A proline next to the N-terminal methionine was the most distinctive residue of the site on this bacterial phosphoribosylglycinamide formyltransferase, for both chains of the starting antibody Fv closed around it. All structures and binding effects described here were computed, and experiments would be needed to confirm them.

Target sequence: MPHPVMFDDADPVLARVRTIALGLPEATEKIAHGRPTFRCGKMFAVYGGSRRGQTATVLPTALLLIPDPAERAALEQDTRFFVPAYLGAYGWLALELSADCDWAEVAELLDASFRQVAPARAITRLPE

Starting Fv: VH: EVTLKESGPALVKPTQTLTLTCTFSGFSLSTILIGVGWIRQPPGKALEWLANIWWNDSKYYNPSLKNRLTISKDTSKNQVVLTMTNMDPVDTATYYCARIDDNYADVWGQGTMVTVSS VL: DIQMTQSPSSLSASVGDRVTITCLASEDIQPFLAWYQQKPGKAPKLLIYAAIILQSGVPSRFSGSGSGTDYTLTISSLQPEDFATYYCQQHEDSPLTFGGGTKVEIK

Modelled complex:
């Protein structure tokens, strides 16, 4: 890995993200650019990032994800969400997390993002 | 305004150690998320990544050359130094240093040709 | 290692032509692909990073596209100064690897 580590493996917010993301069918983790990425073949989430146009300002607890297309317009108006550097060009959005954030909402966002990339066989294994 | 320039010997004999210096201006290696890397290109062939050094002194080497490469920096002089041991004629190439952002090279030096022969 | 396969290895085109160059990765690298232009005797110049983001100062006739393992560089209307060799590079994982290059020549 030719990039410095940009996260703390003991970070309790990351631990919760890992529990949710790796609980999805066939989900895996790969460290890329010094950050945890969550994949079902293709990436559906990244932990840590920066705002588009402000790449030097590191946001170590940001969660980057693909919004549900039906919810995109609403999420773009929500001031908690921002356009991340790099992946923002692909339509990704980001949310800064904390220990006391709404984890039910985070789980729904991760589920929605996962559904954008996962094969049909993996999606049929999701509840509901 | 961002420039990098490679310096070192044009000719090296087999088994000798090559030392290349990258001198840059217009940025600092004290700036977070910034690195300097070395890439080489044999005549008429593709580019090959050699090593990166980052602002926090983290160092990364191409595994195929790991035992032969050492990279270091002198932030106060705006310099990065690459050494490569046990040179062989197959190492004949143009050697570039470059500013690295997110593992891509956004500004390149002009390159320096290094020929390895007896 | 992530292998990068470029095609074609060379092509001939006329000024004004639309040119496409393909880069295939041996595994999913999305979005971490860069494109470089290199003219004879010169250092490479960054054109595109993160597959689709145009580097500052690069003309808008250059564009990148693709996802997963398949990526394309497009020159919408080839200009005389675009005759060069183009390289892709994955910037996801170690070792950082380049494609073999595509030489674009005047027809």
């Amino acid at each position: 890995m030719p990039h410095p580590v940009m996260f703390d493996d003991a970070d309790p917010v990351l631990a919760r993200v890992r529990t949710i993301a790796l609980g999805l069918p066939e989900a895996t983790e790969k460290i890329a650019h010094g950050r945890p990425t969550f994949r079902c073949g293709k990436m559906f989430a990244v932990y840590g990032g920066s705002r588009r146009g402000q790449t030097a300002t590191v946001l170590p607890t940001a969660l980057l994800l693909i919004p549900d297309p039906a919810e995109r317009a609403a999420l773009e108006q929500d001031t908690r969400f921002f356009v991340p550097a790099y992946l923002g060009a692909y339509g990704w959005l980001a949310l800064e997390l904390s220990a006391d954030c709404d984890w039910a909402e985070v789980a729904e966002l991760l589920d929605a993002s996962f559904r954008q990339v996962a094969p049909a066989r993996a999606i049929t294994r999701l509840p509901e | 305004e961002v420039t990098l320039k490679e310096s070192g010997p044009a000719l090296v004999k087999p088994t000798q150690t090559l030392t290349l210096t990258c001198t840059f201006s217009g940025f600092s290696l004290s700036t977070i998320l910034i690195g300097v890397g070395w890439i080489r290109q044999p005549p008429g062939k593709a580019l090959e990544w050699l090593a990166n050094i980052w602002w926090n002194d983290s160092k990364y080497y191409n595994p195929s050359l790991k035992n032969r490469l050492t990279i270091s920096k002198d932030t106060s002089k705006n310099q990065v130094v690459l050494t490569m041991t046990n040179m062989d004629p197959v190492d004949t190439a143009t050697y570039y240093c470059a500013r690295i952002d997110d593992n891509y090279a956004d500004v390149w030096g002009q390159g320096t040709m290094v020929t390895v022969s007896s | 290692d992530i292998q990068m396969t470029q095609s074609p290895s060379s092509l001939s085109a006329s000024v004004g032509d639309r040119v496409t160059i393909t880069c295939l990765a041996s595994e999913d690298i999305q979005p971490f692909l860069a494109w470089y232009q290199q003219k004879p005797g010169k250092a490479p110049k960054l054109l595109i990073y993160a597959a689709i983001i145009l580097q500052s100062g690069v003309p808008s006739r250059f564009s990148g596209s693709g996802s997963g393992t398949d990526y394309t560089l497009t020159i919408s209307s080839l200009q005389p100064e675009d005759f060069a060799t183009y390289y892709c590079q994955q910037h996801e994982d170690s070792p950082l690897t380049f494609g073999g290059g595509t030489k674009v020549e005047i027809k």

Antibody residues are marked HC (heavy chain) or LC (light chain) and numbered sequentially along each chain; unmarked residues belong to the target. Each step was compared with the reference, the best design up to that point.

The first step changed HC asparagine 103 to tyrosine in CDR-H3, where the asparagine had rested against Pro2. The result was a large predicted gain, and the variant became the reference. The tyrosine lay against His33 and Tyr86 and hydrogen-bonded to Arg35. Its ring probably suited these aromatic neighbours while holding a polar group within reach of the arginine.

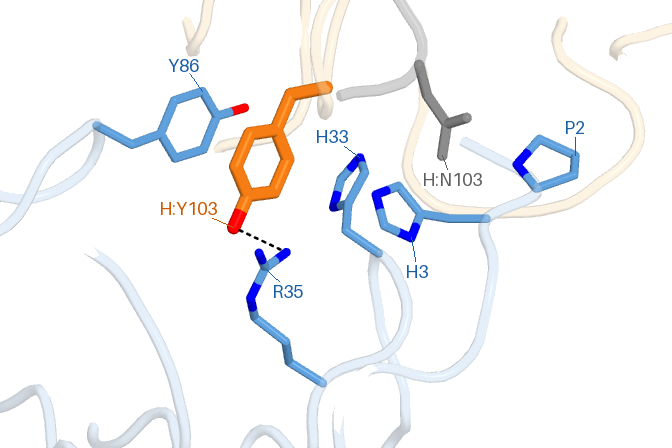
HC asparagine 103 (gray) to tyrosine (orange), with target Pro2, His3, His33, Arg35 and Tyr86 in blue. Here and below, any dashes link polar atoms that lie close in one sampled model; the text goes by what most predictions agree on, which may be fewer bonds.

The next step combined HC asparagine 56 to glycine in CDR-H2 with LC serine 94 to methionine in CDR-L3. The asparagine had contacted Pro4, and the serine had grazed Pro2. The pair was predicted to impair binding severely and was discarded. The methionine packed against Pro2, but the glycine made no lasting contact, and HC Asp102 lost its salt bridge to Arg35. Either mutation could have been responsible.

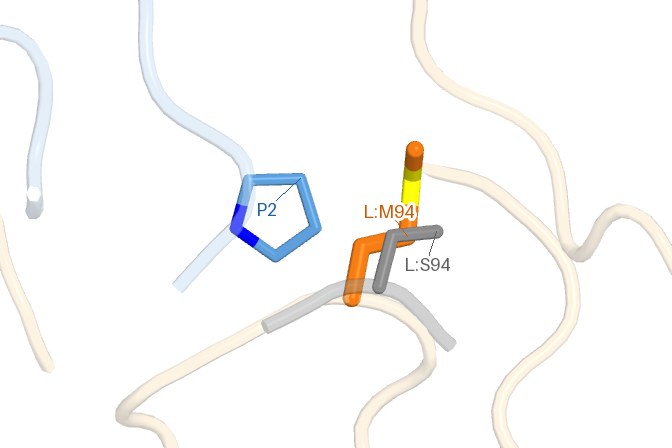
LC serine 94 to methionine, beside target Pro2.

Mutation of HC tyrosine 60 to arginine replaced a CDR-H2 ring that lay along Pro2, His3 and Pro4 and hydrogen-bonded to the His3 backbone. Predicted binding was about the same, so the reference stood. The arginine shifted to Met1 and Pro2 and bonded to the Met1 backbone, perhaps offsetting the contacts it gave up.

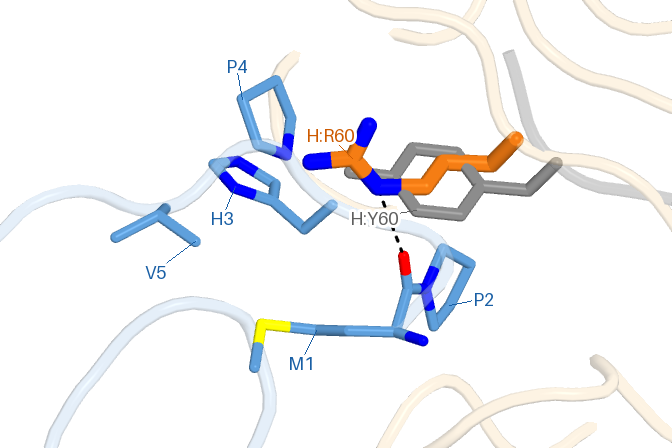
HC tyrosine 60 to arginine, with target Met1 through Val5.

HC aspartate 102 to leucine was then paired with LC leucine 96 to valine. The CDR-H3 aspartate had hydrogen-bonded to His3 and formed a salt bridge with Arg35, while the CDR-L3 leucine touched Met1 and Pro2. This variant was a poorer predicted binder and was dropped. HC Leu102 met Thr55 and Tyr86 instead, and LC Val96 reached only Met1. The cost may have come from lost polar pairing, thinner packing or both.

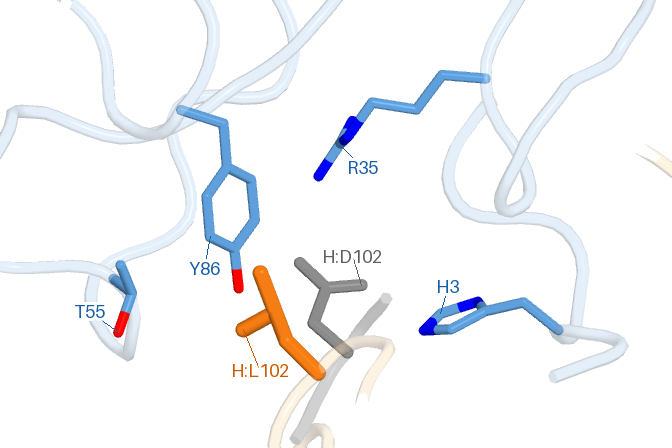
HC aspartate 102 to leucine, with target His3, Arg35, Thr55 and Tyr86.

In CDR-L2, LC isoleucine 53 to glutamate altered a side chain resting on Tyr86 and Ala89. The mutation was predicted to be harmless but offered no advantage, and it was not kept. The glutamate retained only the Ala89 contact, suggesting that hydrophobic packing on Tyr86 from this position was dispensable.

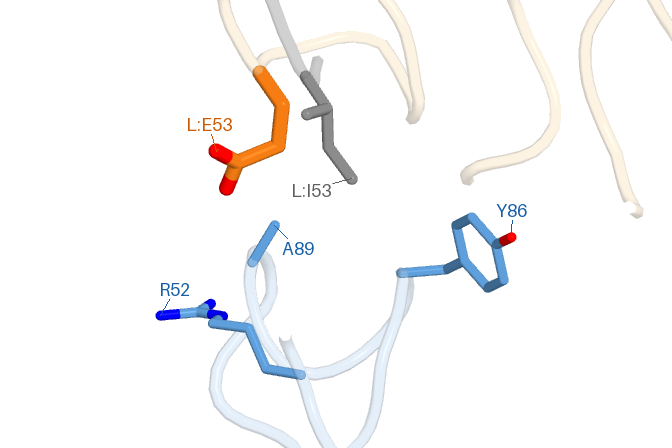
LC isoleucine 53 to glutamate, near target Arg52, Tyr86 and Ala89.

Another step joined HC tryptophan 54 to leucine with LC leucine 96 to isoleucine. The CDR-H2 tryptophan had spanned Met1 through Pro4 and hydrogen-bonded to the Pro2 backbone, and the LC leucine had touched Met1 and Pro2. A large predicted loss followed, leaving the reference in place. HC Leu54 touched only Pro4, LC Ile96 only Met1, and neighbouring HC contacts fell away. Removal of the broad indole was a plausible cause, although this step did not isolate it.

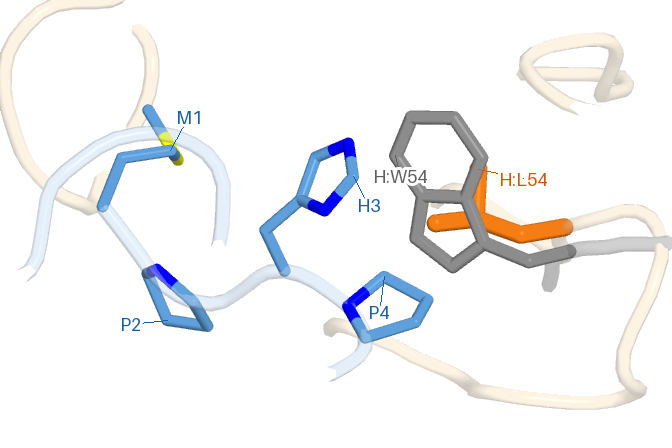
HC tryptophan 54 to leucine, alongside target Met1 through Pro4.

HC tyrosine 60 to phenylalanine removed the hydroxyl from the residue that bonded to the His3 backbone. It was expected to make little difference, and the tyrosine stayed. The new ring still covered Pro2, His3 and Pro4, so the hydrogen bond appeared to contribute little.

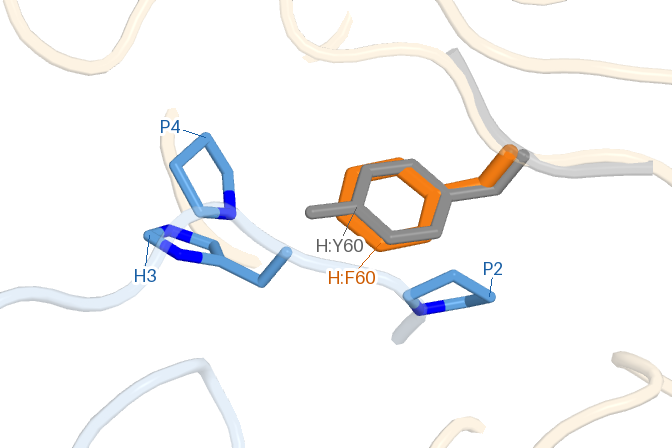
HC tyrosine 60 to phenylalanine, with target Pro2, His3 and Pro4.

HC tyrosine 60 to aspartate was next combined with HC tyrosine 103 to asparagine. The former ring had lined Pro2 through Pro4, and the latter had engaged His33, Arg35 and Tyr86. The variant was a far poorer predicted binder and was set aside. The aspartate contacted Met1 and Pro2, while the asparagine merely brushed His3 and His33. Reversing the first step probably accounted for some of the loss, but the aspartate's share was unresolved.

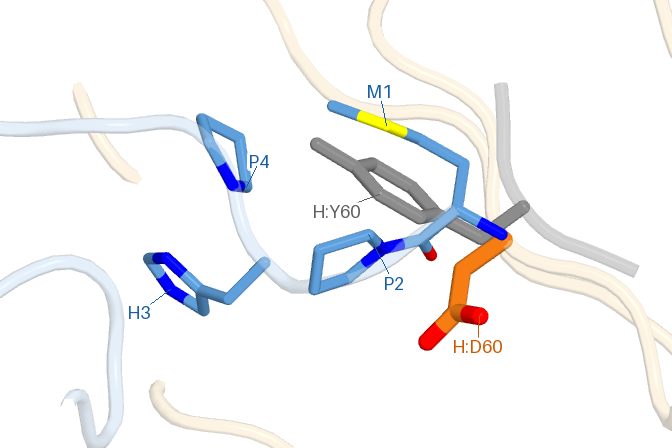
HC tyrosine 60 to aspartate, with target Met1 through Pro4.

In CDR-L1, LC phenylalanine 32 to lysine replaced a ring lying against His33 and Met43. This was expected to hurt binding greatly and was rejected. The variant could not be placed reliably on the target, so no new contacts could explain the result. A flexible cation may have been a poor substitute for a flat, nonpolar surface.

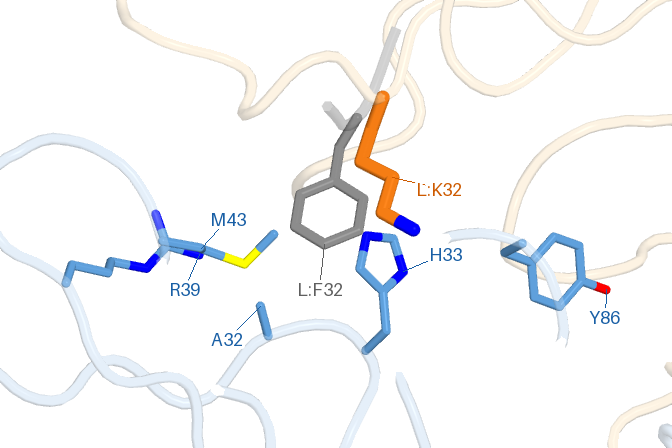
LC phenylalanine 32 to lysine, with target Ala32, His33, Arg39, Met43 and Tyr86.

HC tyrosine 104 to aspartate changed a CDR-H3 residue that had only skimmed Met1. The mutation was predicted to improve binding and entered the reference. The aspartate hydrogen-bonded to Tyr86, as the backbone of LC Ala50 now did too. A short polar side chain seemed to fit here better than a bulky one with little to pack against.

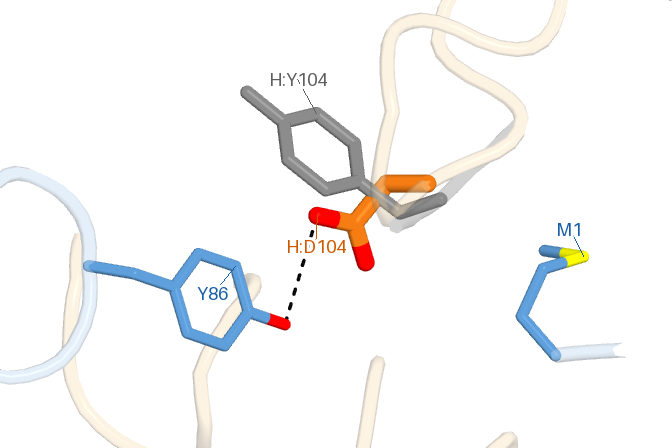
HC tyrosine 104 to aspartate, with target Met1 and Tyr86.

On this background, HC tyrosine 103 to glutamate replaced the residue contacting His33, Tyr86 and Arg35. The outcome was a predicted loss, and the tyrosine was retained. Glutamate still touched His33 and Tyr86 but, despite its charge, made no bond to Arg35. Like asparagine, it presumably lacked the reach and aromatic face of tyrosine.

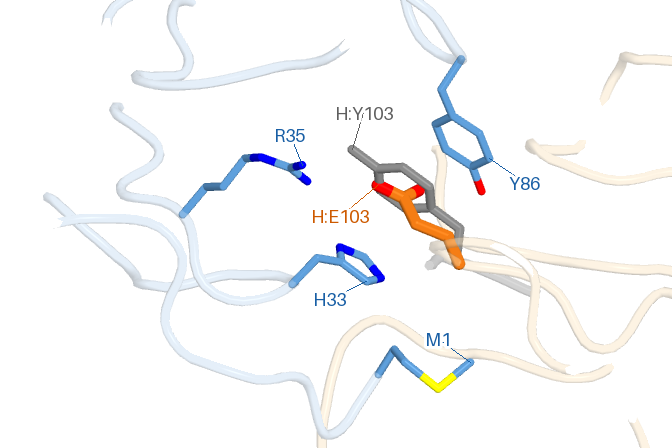
HC tyrosine 103 to glutamate, with target Met1, His33, Arg35 and Tyr86.

HC tryptophan 54 to phenylalanine reduced the ring system that covered Met1 through Pro4 and bonded to the Pro2 backbone. It was predicted to be harmful and was not adopted. Phenylalanine reached only His3 and Pro4 and could not donate the hydrogen bond. Aromatic character alone therefore seemed insufficient without the size and NH group of the indole.

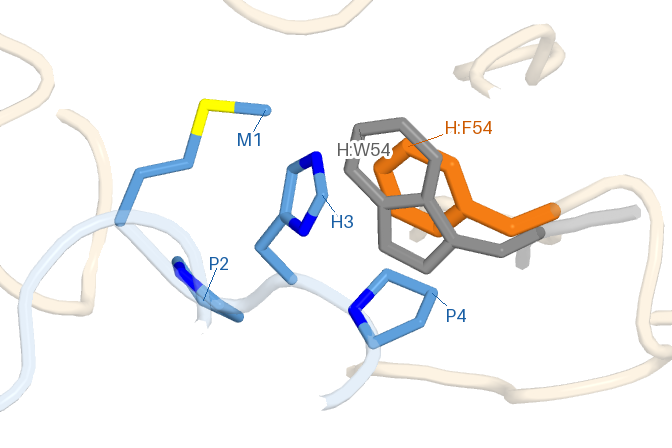
HC tryptophan 54 to phenylalanine, beside target Met1 through Pro4.

HC isoleucine 100 to valine shortened a CDR-H3 side chain in contact with Met1. Predicted binding hardly moved, and the reference was unchanged. The valine had no persistent contact with the target, implying that this packing was a minor contribution.

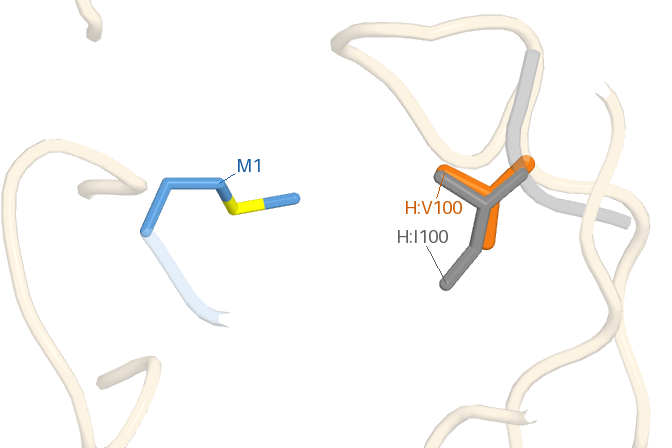
HC isoleucine 100 to valine, near target Met1.

HC aspartate 104 to isoleucine exchanged a hydrogen-bond partner of Tyr86 for a branched hydrocarbon. This was predicted to impair binding, so the aspartate remained. Isoleucine made only glancing contact with Met1 and Tyr86, and LC Ala50 lost its hold on Tyr86. As with tyrosine, a larger and more hydrophobic residue appeared ill suited to this position.

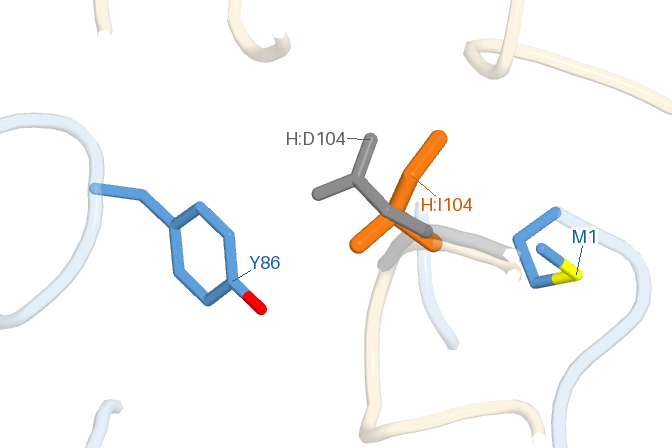
HC aspartate 104 to isoleucine, with target Met1 and Tyr86.

HC tyrosine 60 to tryptophan enlarged the ring beside Pro2, His3 and Pro4. The change was predicted to be neutral and was not carried forward. Tryptophan kept Pro2 and His3 but gave up Pro4 and the backbone hydrogen bond, again suggesting a position tolerant of different large side chains.

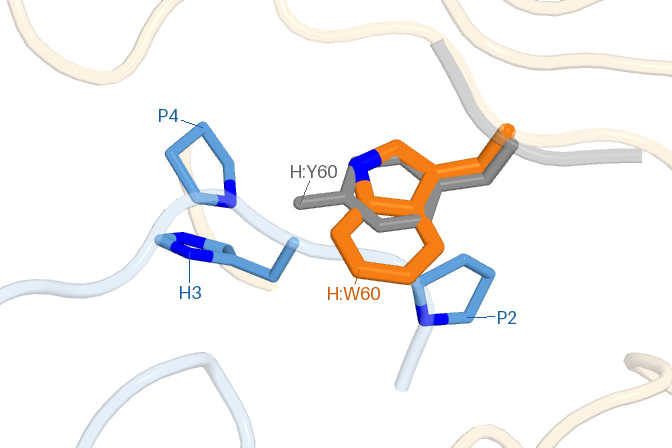
HC tyrosine 60 to tryptophan, with target Pro2, His3 and Pro4.

HC alanine 105 to phenylalanine in CDR-H3 was made together with LC proline 31 to histidine in CDR-L1. The alanine had lacked a stable target contact, whereas the proline touched Met43 and Tyr90. The pair was expected to help and became the reference. HC Phe105 packed against Met1, LC His31 kept Tyr90, and nearby LC Gln30 gained contact with Arg39 and hydrogen bonds to the Gly41 and Met43 backbones. Better enclosure of Met1 or an adjusted LC loop could explain the gain, but neither mutation was tested alone. HC Asp104 lost its bond to Tyr86, which was thus apparently not essential.

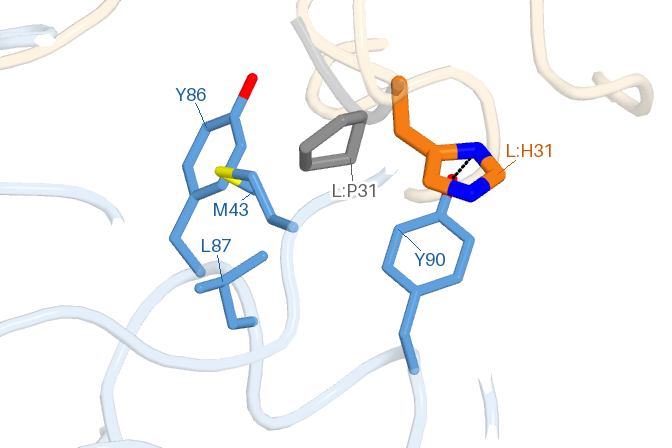
LC proline 31 to histidine, with target Met43, Tyr86, Leu87 and Tyr90.

This variant, carrying HC Tyr103, HC Asp104, HC Phe105 and LC His31, was the best overall. It was a far better predicted binder than the start, and its interface was modelled with confidence.

Final Fv: VH: EVTLKESGPALVKPTQTLTLTCTFSGFSLSTILIGVGWIRQPPGKALEWLANIWWNDSKYYNPSLKNRLTISKDTSKNQVVLTMTNMDPVDTATYYCARIDDYDFDVWGQGTMVTVSS VL: DIQMTQSPSSLSASVGDRVTITCLASEDIQHFLAWYQQKPGKAPKLLIYAAIILQSGVPSRFSGSGSGTDYTLTISSLQPEDFATYYCQQHEDSPLTFGGGTKVEIK

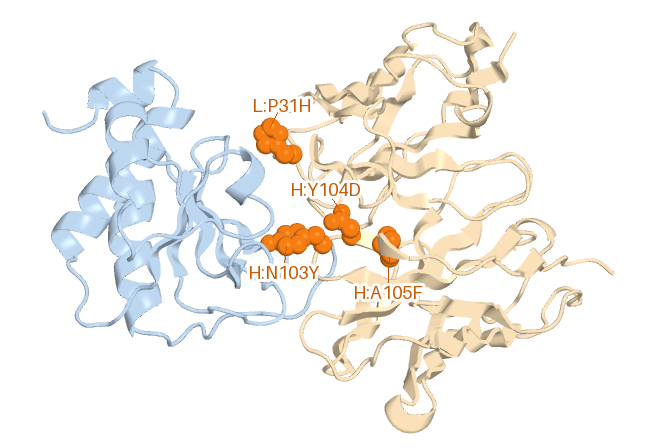
The final complex, with the target in pale blue, the Fv in pale orange and side chains differing from the start as orange spheres.

Taken together, the predictions favored a binder that gripped both the target's N-terminal segment and the patch around His33 and Tyr86. The clearest preferences were for tryptophan at HC 54 along Met1 through Pro4, tyrosine at HC 103 against His33, Arg35 and Tyr86, and phenylalanine at LC 32 against His33 and Met43. Aspartate was preferred to bulkier residues at HC 104. Evidence from paired mutations alone supported keeping HC Asp102 opposite Arg35, HC Asn56 and LC Leu96, and adding HC Phe105 with LC His31. There was more latitude at HC 60, which accepted other aromatics or arginine, and at HC 100 and LC 53. The predictions argued against shrinking HC 54, putting a hydrophobic residue at HC 104, or trading the rings at HC 103 and LC 32 for the polar or charged side chains tried.